# Fitting a helical binder to a putative pre-16S rRNA nuclease

The site on this bacterial protein, a putative pre-16S rRNA nuclease, posed a familiar chemical problem. Valines, leucines and isoleucines lay among charged side chains, so a binder had to cover greasy surface while also accommodating the charges around it.

The target sequence: MVRILGIDWGERRVGVALSDESRTIASPHSVIVRSPSINKDLGRILKLVGEHDVACVVVGNPITMDGTQGPAADKVEKIVGKLRNLLDVPVVTWDERLSTAEAQKVLIDGDVSRRKRKKIVDRVAAALILQTYLDSGSWREN

The starting binder, 86 residues long: MTKEEKELEFKMVYRMLSMFMERILKKVKKIIRSKKHLKEWKKIRKKFKKLKKNVHKIKTLKELLKKFRPIAIKLQNLREKAKKEQ

This is the structural model for those sequences.
């Protein structure tokens, strides 16, 4: 198990990214369109963890701009708890405030439908979260 | 995905990887103390500049990641070597 999985857990969609085996480069992987069943959504994550030999799952923590816990962060905390119960590998939260801002810098206005951009942004946001985690070196301390 | 969606994702990922590479190149340069490591850093920076100049020749996200990965690995290895000297 060598790869790290990055997750941007949203209301309608879950963005997914994967690292390479050397844990150096994050890349966008997929988007999970959420279902009425959270257990089905979590099961799809468990399948990705097994399929890609994932050693750690990093989940973006959507803390408010002033660093406080909001409703989105509360929901992510619950998802992380469920994942920790279901997985044998570490599940780590990571501050996504910078990752979201950076994803918006690459957004191209006016040329792509808002629907198409949402899925692409979700995958790239997951990759930004994961890349920030990889570059911090924090995975070496776990 | 459509051709347009693939091109947009490619562009966004290229911008992302380029921004992180620039940040790490800068951070690593700040901790280098030896001429040997500075020469290695300059070689890595030159490879990164060459990749940027030639990005128009890269057609897929998979190819882009394959081009970035060896440069990123060399930079991370240099970072670890430079940290050990500190």
């Amino acid at each position: 198990m060598v790869r790290i999985l990055g997750i941007d857990w949203g209301e309608r969609r879950v963005g997914v990214a994967l690292s390479d085996e050397s844990r150096t480069i994050a890349s966008p992987h997929s988007v999970i369109v959420r279902s009425p069943s959270i257990n089905k959504d979590l099961g799809r994550i468990l399948k990705l963890v097994g399929e890609h030999d994932v050693a750690c799952v990093v989940v973006g923590n959507p803390i408010t701009m002033d660093g406080t816990q909001g409703p989105a962060a509360d929901k992510v905390e619950k998802i992380v708890g469920k994942l920790r119960n279901l997985l044998d590998v570490p599940v780590v939260t990571w501050d996504e405030r910078l990752s979201t801002a950076e994803a918006q810098k690459v957004l191209i206005d006016g040329d792509v439908s808002r629907r198409k951009r949402k899925k692409i942004v979700d995958r790239v946001a997951a990759a930004l979260i994961l890349q920030t985690y990889l570059d911090s070196g924090s995975w070496r301390e776990n | 995905m459509t051709k347009e969606e693939k091109e947009l994702e490619f562009k966004m990922v290229y911008r992302m990887l380029s921004m992180f590479m620039e940040r790490i190149l800068k951070k690593v340069k700040k901790i280098i103390r030896s001429k040997k490591h500075l020469k290695e850093w300059k070689k890595i920076r030159k490879k990164f500049k060459k990749l940027k100049k030639n990005v128009h020749k890269i057609k897929t996200l998979k190819e882009l990641l394959k081009k970035f990965r060896p440069i990123a690995i060399k930079l991370q290895n240099l970072r670890e070597k430079a940290k050990k000297e500190q």

Every structure and binding outcome here was an in silico prediction, judged from the modelled interface rather than measured. The binder met the target with helices 1 and 3. Each variant was built on, and compared with, the best design so far, which we will call the reference.

## Along the two contact helices

We began with E5V, R15W and E80Y. The binder's E5 had rested against target I120, R15 had hydrogen-bonded to the backbone of target V106, and E80 had formed a salt bridge with target R140. Introducing these mutations was predicted to lower binding. W15 still touched V106 but lost the hydrogen bond, while V5 and Y80 only grazed the target. Giving up two polar links for so little packing was the likely cost.

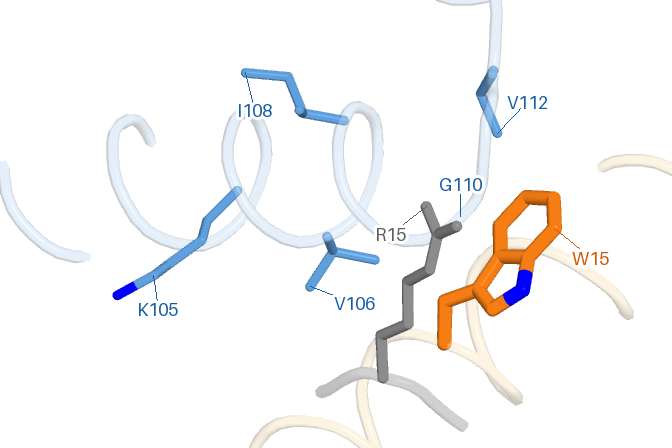
R15W near target K105, V106 and V112, with the old side chain gray, the new one orange and target residues blue. Each close-up shows one of several predicted models, with close polar atoms joined by dashes; the discussion ignores those that don't recur across predictions.

Next came L8E and R69E. The binder's L8 had nestled against target V112, R117 and I120, and R69 had paired with target D20. In this variant, the modelled bond with the target was much weaker than in the reference. The pose shifted, E8 kept only a salt bridge to R117, and E69 lay against D20 without pairing. Replacing leucine's nonpolar contacts with a charge plausibly hurt, although neither mutation was tested alone.

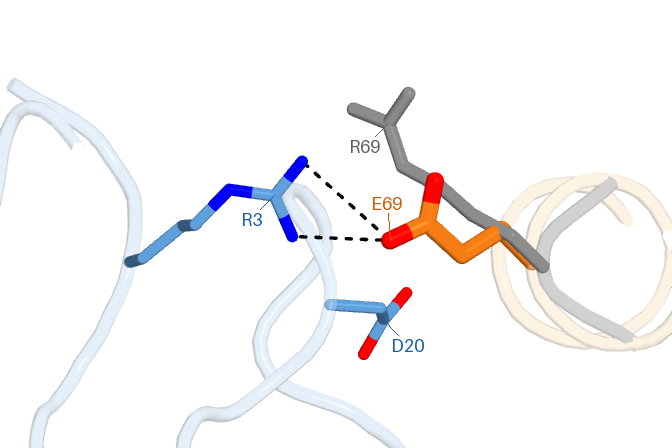
R69E with target R3 and D20, the old binder overlaid on the new pose.

E5D, L17S and F20M changed binder residues that had touched, respectively, target I120, target I25, and the target's L128, Q131 and T132. Predicted affinity went down sharply. No reliable pose emerged, so there were no new contacts to read. Serine may have been too small and polar to cover I25.

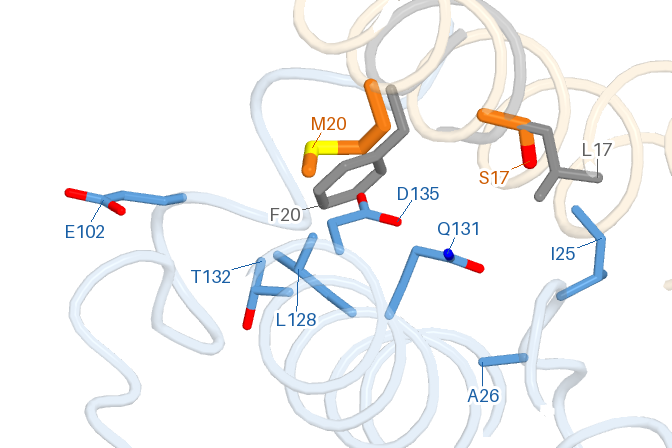
F20M and L17S near target I25, L128, Q131 and T132.

E9F, F20T and L65Y followed. The binder's E9 had touched target P28 and I120 and paired with R123; F20 had covered the target's L128 patch, and L65 had met target S27. The predicted affinity showed no real departure from the reference, which we kept. F9 spread across target P28, I120, R123 and V124, Y65 hydrogen-bonded to the backbone of target A26, and T20 touched only Q131. Gains and losses may have cancelled, but neither the E9 salt bridge nor the F20 ring appeared indispensable.

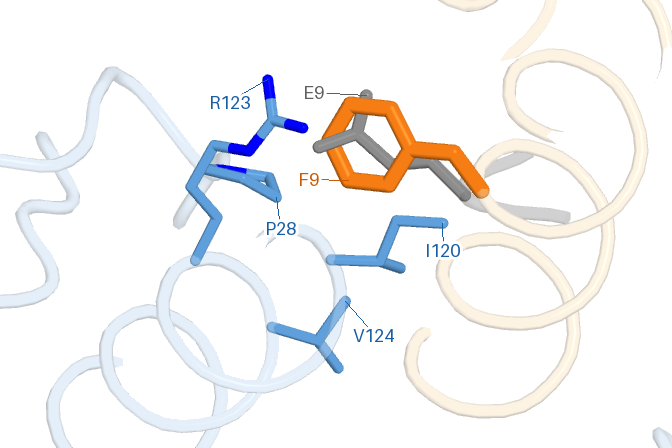
E9F among target P28, I120, R123 and V124.

## Helix 1, from target I120 to Q131

E5H and L8H replaced two binder residues that had shared target I120, with L8 also reaching V112 and R117. This variant was predicted to bind far less tightly than the reference, and it found no dependable docking position. A polar imidazole was probably a poor substitute for leucine against valine and isoleucine.

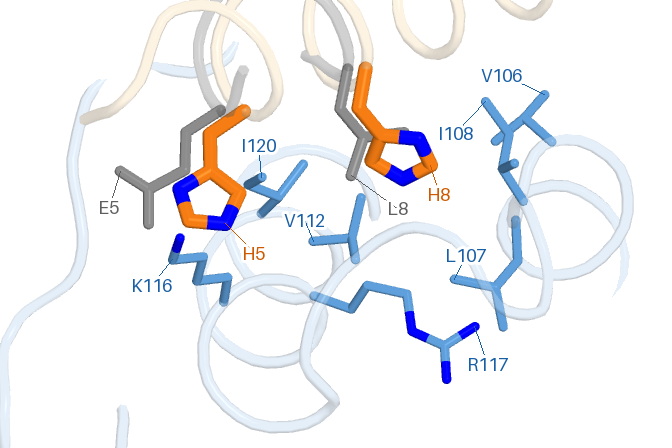
L8H and E5H near target V112, R117 and I120, overlaid on the earlier pose.

Then we came to M12Q, F20H and R69I. The binder's M12 had sat against target V106, I120 and V124, F20 against target L128, Q131 and T132, and R69 beside target D20. Computed binding deteriorated badly, leaving the complex without a trustworthy structure. One suspect was glutamine, whose amide would find few hydrogen-bond partners among three aliphatic side chains.

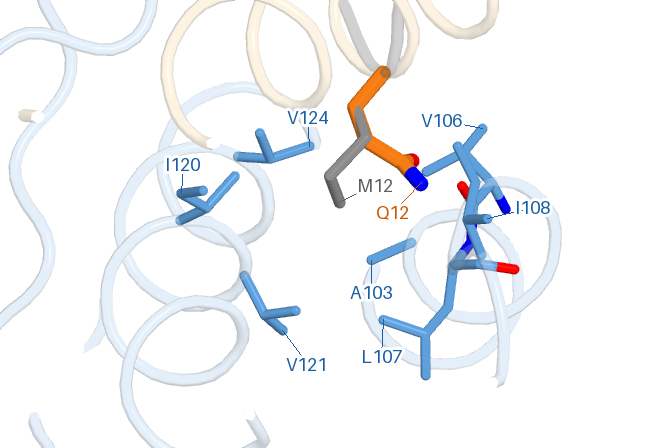
M12Q near target V106, I120 and V124, overlaid on the earlier pose.

E9L, R15K and F20Q altered the binder's links to target R123, the V106 backbone and the L128 patch. Introducing them was expected to leave binding about intact, so the reference stayed. L9 kept contact with target P28 and I120 without the salt bridge, K15 lost the backbone hydrogen bond, and Q20 gained a hydrogen bond to target D135. These exchanges seemed roughly to balance.

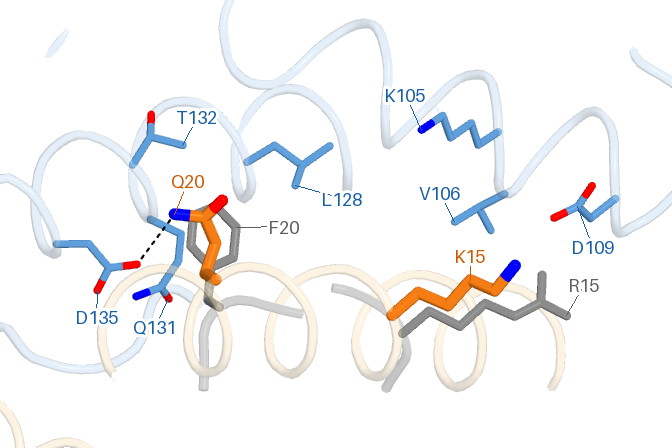
F20Q and R15K with target V106, Q131 and D135.

E5Q, E9D and L65M looked conservative on paper. The binder's E5 and E9 had both touched target I120, E9 had also paired with R123, and L65 had met target S27. The modelled association was much weaker than in the reference, with no convincing arrangement of the chains. Aspartate may have brought its charge too near the nonpolar surface, while removing the charge at position 5 could also have mattered.

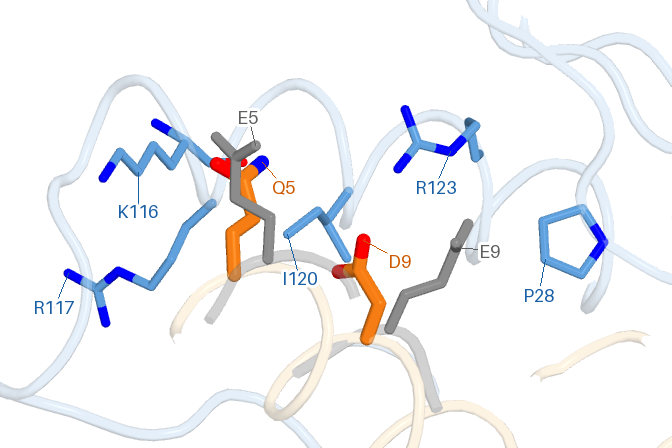
E9D and E5Q near target P28, I120 and R123, overlaid on the earlier pose.

E9R, R23E and L61E came next. The binder's E9 and R23 had formed salt bridges with target R123 and E102, respectively, while L61 had only brushed target P28. Predicted affinity fell steeply, and the binder could not be placed with confidence. Both reversals would have set like charges face to face, a plausible source of repulsion.

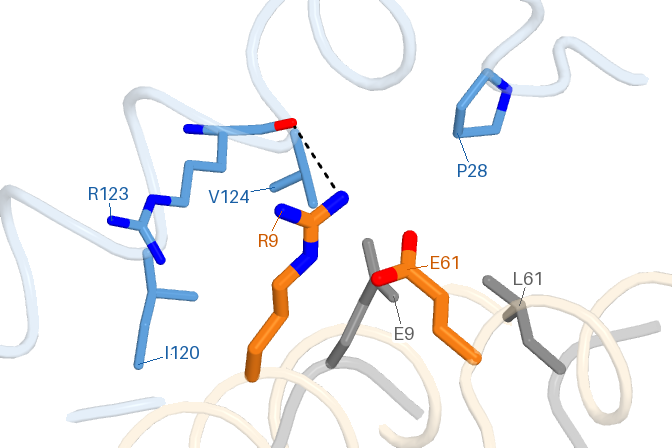
E9R and L61E near target P28, I120, R123 and V124.

We then tried E9L with F20A. Again, the binder's E9 had contacted target P28, I120 and R123, and F20 had contacted target L128, Q131 and T132. The prediction was an improvement over the reference, and both mutations were carried forward. L9 lay against P28 and I120, A20 made only glancing contact, and binder R23 gained a salt bridge to target D135. Leucine likely suited its nonpolar neighbours, and alanine may have made room for the new pairing. Since E9L had also appeared in a neutral variant, it could not take the credit alone.

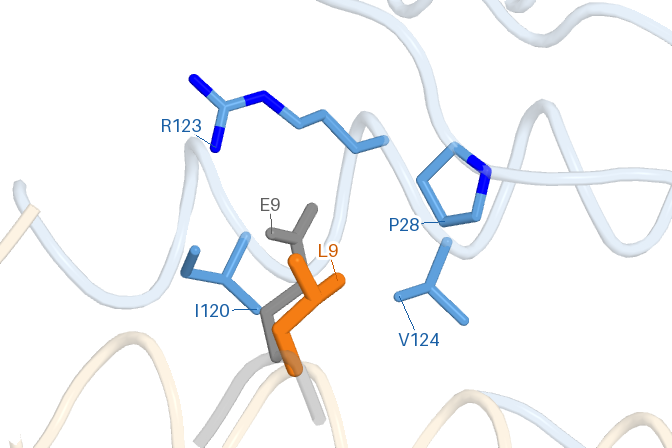
E9L among target P28, I120, R123 and V124.

## The flanks of the interface

On this new reference, M19Q and I73K changed binder residues that had leaned on target E102 and T24, respectively. The variant was predicted to bind less tightly. Both new side chains barely reached the target, and although binder E4 and E5 gained salt bridges to target K116 and K119, these evidently did not compensate. Lost packing at the edges was a possible cause.

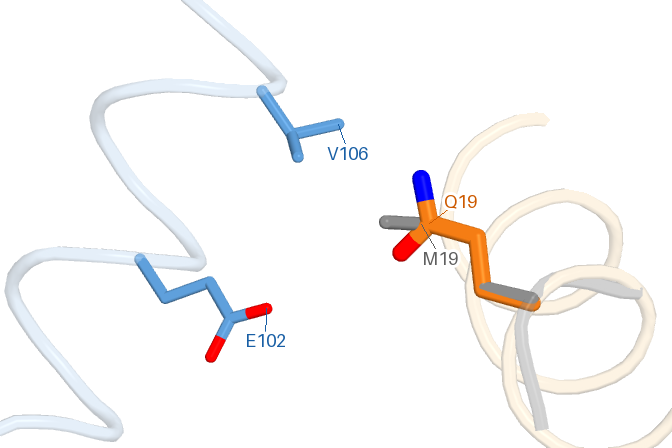
M19Q with target E102 and V106, the old binder overlaid on the new pose.

E4R, E5N and L17V followed. The binder's E4 had made no steady contact, E5 had touched target I120, and L17 had covered target I25. Modelled binding deteriorated severely, and no pose was credible. Removing two acids and adding an arginine near target K116 and K119 probably worsened the electrostatics, and valine may have fallen short of I25.

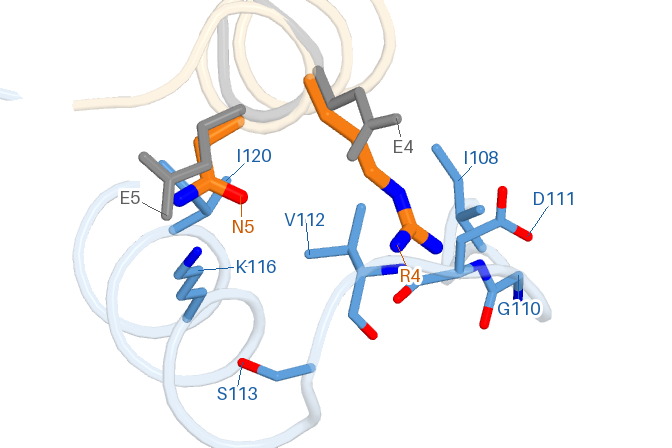
E5N and E4R near target V112, K116 and I120, overlaid on the earlier pose.

Next were M12I, I24A and R69E. In the reference, binder M12 had touched target V106 and V124, I24 had touched target D135, and R69 had paired with target D20. Introducing these mutations was predicted to raise binding, and all three entered the reference. The pose shifted: I12 fitted against target V106, L107 and I120, E69 paired with target R3, and binder E5 paired with target K119, while A24 hardly made contact. A better aliphatic fit and new charge pairs may both have contributed. R69E had fared badly alongside L8E, so its value could not be judged apart from its companions.

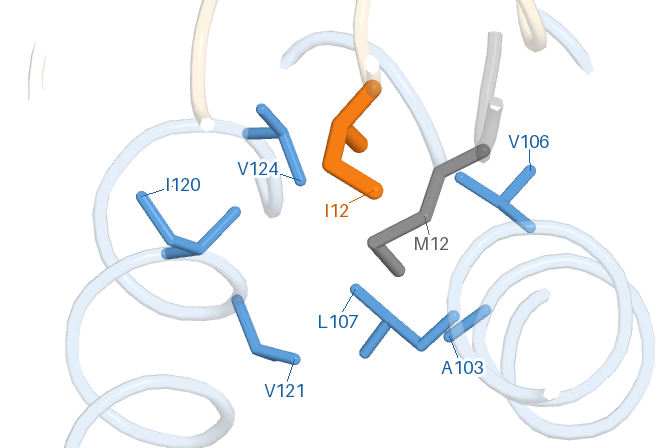
M12I among target V106, L107, I120 and V124.

## The target's lysines and its aliphatic patch

E5R and L65I changed the binder glutamate now paired with target K119 and the leucine lying on target S27. The computed bond with the target was far weaker than in the reference, and the docking became uncertain. Arginine facing lysine offered a likely explanation, though the branched isoleucine may also have contributed.

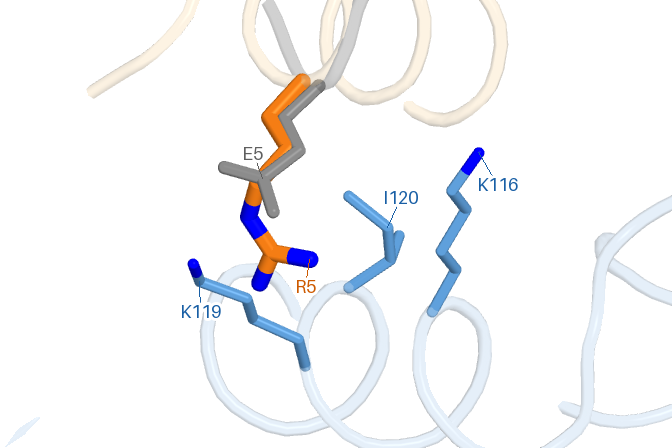
E5R near target K116, K119 and I120, overlaid on the earlier pose.

E5N and M16I changed that same glutamate and a binder methionine that had spanned target V106, V124, A127 and L128. Predicted affinity dropped a long way. N5 lost the K119 salt bridge and merely skimmed target I120, while I16 retained only V124 and L128. The shorter, branched side chain apparently lacked methionine's reach, but the two losses could not be separated.

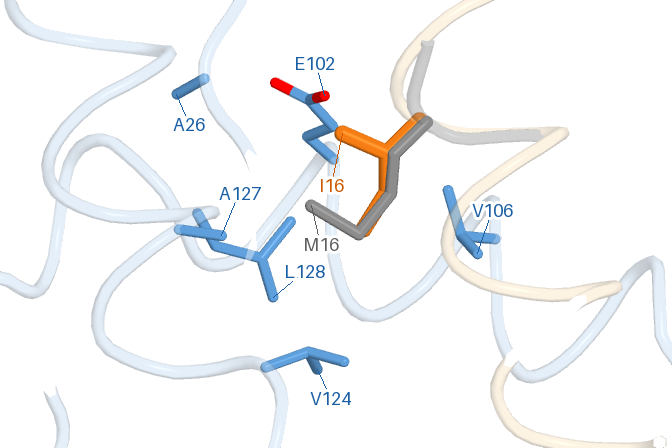
M16I with target V106, V124, A127 and L128.

I12W and E69Q replaced the binder residue tucked against target V106, L107 and I120, and the one paired with target R3. The prediction marked a large decline from the reference, without a dependable structure. Tryptophan was probably too bulky for the space, and glutamine could not form the salt bridge.

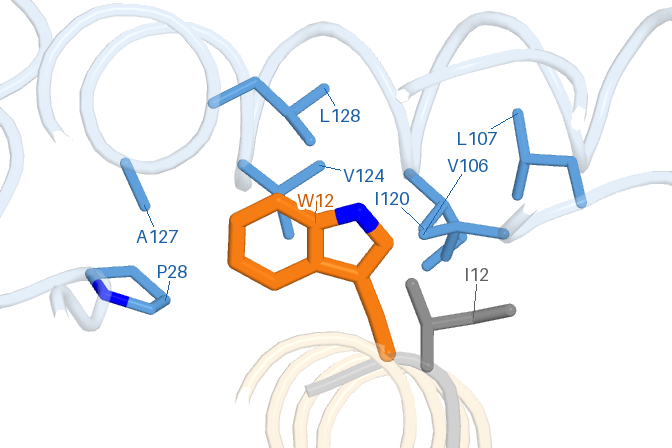
I12W near target V106, L107 and I120, overlaid on the earlier pose.

## Binder position 20 and its neighbours on the helix face

A20R and M21L changed a binder alanine that now rested on target Q131 and a methionine that had scarcely touched target I25. This variant was predicted to bind much less tightly than the reference, and its placement was unresolved. A long, charged side chain may have crowded the space beside Q131.

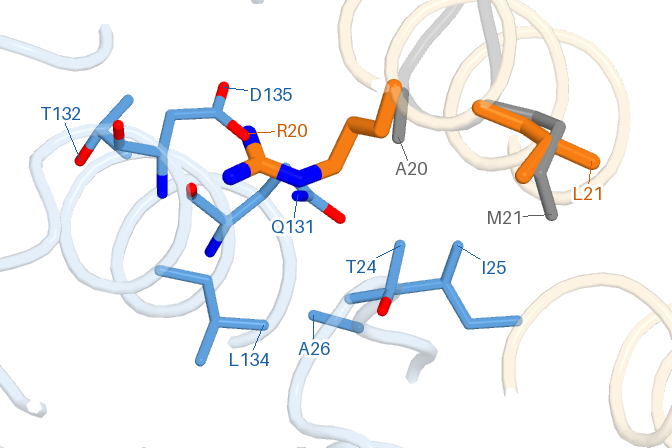
A20R and M21L near target I25, Q131 and D135, overlaid on the earlier pose.

I12V and A20R altered the binder's contacts with target V106, L107 and I120 and with target Q131. Computed binding deteriorated greatly, again with no reliable pose. Valine may have underfilled the aliphatic patch. A20R was common to two large declines, which made it a suspect, although it was never tested alone.

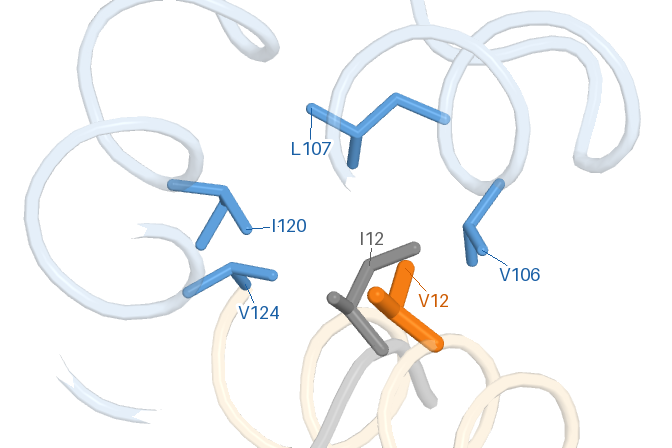
I12V among target V106, L107, I120 and V124.

## What the site asked of a binder

The best design carried E9L, M12I, F20A, I24A and R69E. It had a confidently modelled interface and was predicted to bind far better than the start.

Its sequence: MTKEEKELLFKIVYRMLSMAMERALKKVKKIIRSKKHLKEWKKIRKKFKKLKKNVHKIKTLKELLKKFEPIAIKLQNLREKAKKEQ

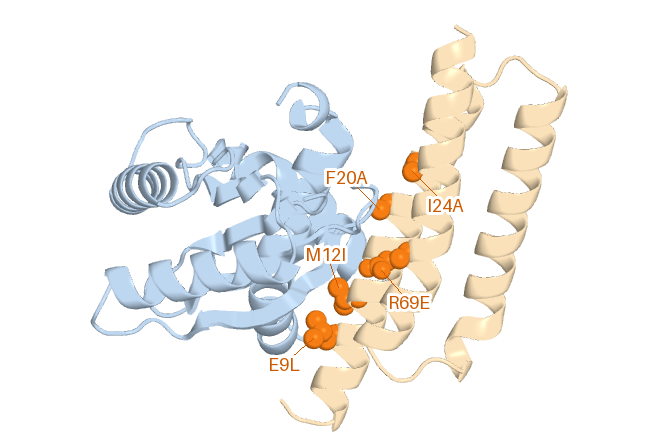
The final complex, with the target pale blue, the binder pale orange and the changed side chains as orange spheres.

The predictions favored a nonpolar stripe along binder helix 1: leucines at 8 and 9, isoleucine at 12 and a long, flexible methionine at 16, together covering the target surface around V106, L107, V112, I120, V124 and L128. Binder V13 and L17 extended it to target P28 and I25, and a small alanine sufficed at position 20.

Around that stripe, they favored complementary charges. Binder E4 and E5 faced target K116 and K119, and E69 faced target R3. Binder R15 engaged target D109 and the K105 and V106 backbone, while R23 bridged target E102 and D135.

They disfavored variants that replaced E5, put polar groups at 8 or 12, swapped I12 for tryptophan or valine, shortened residue 16 or 17, or placed arginine at 9 or 20. Because mutations always came in groups, these preferences remained inferences about combinations.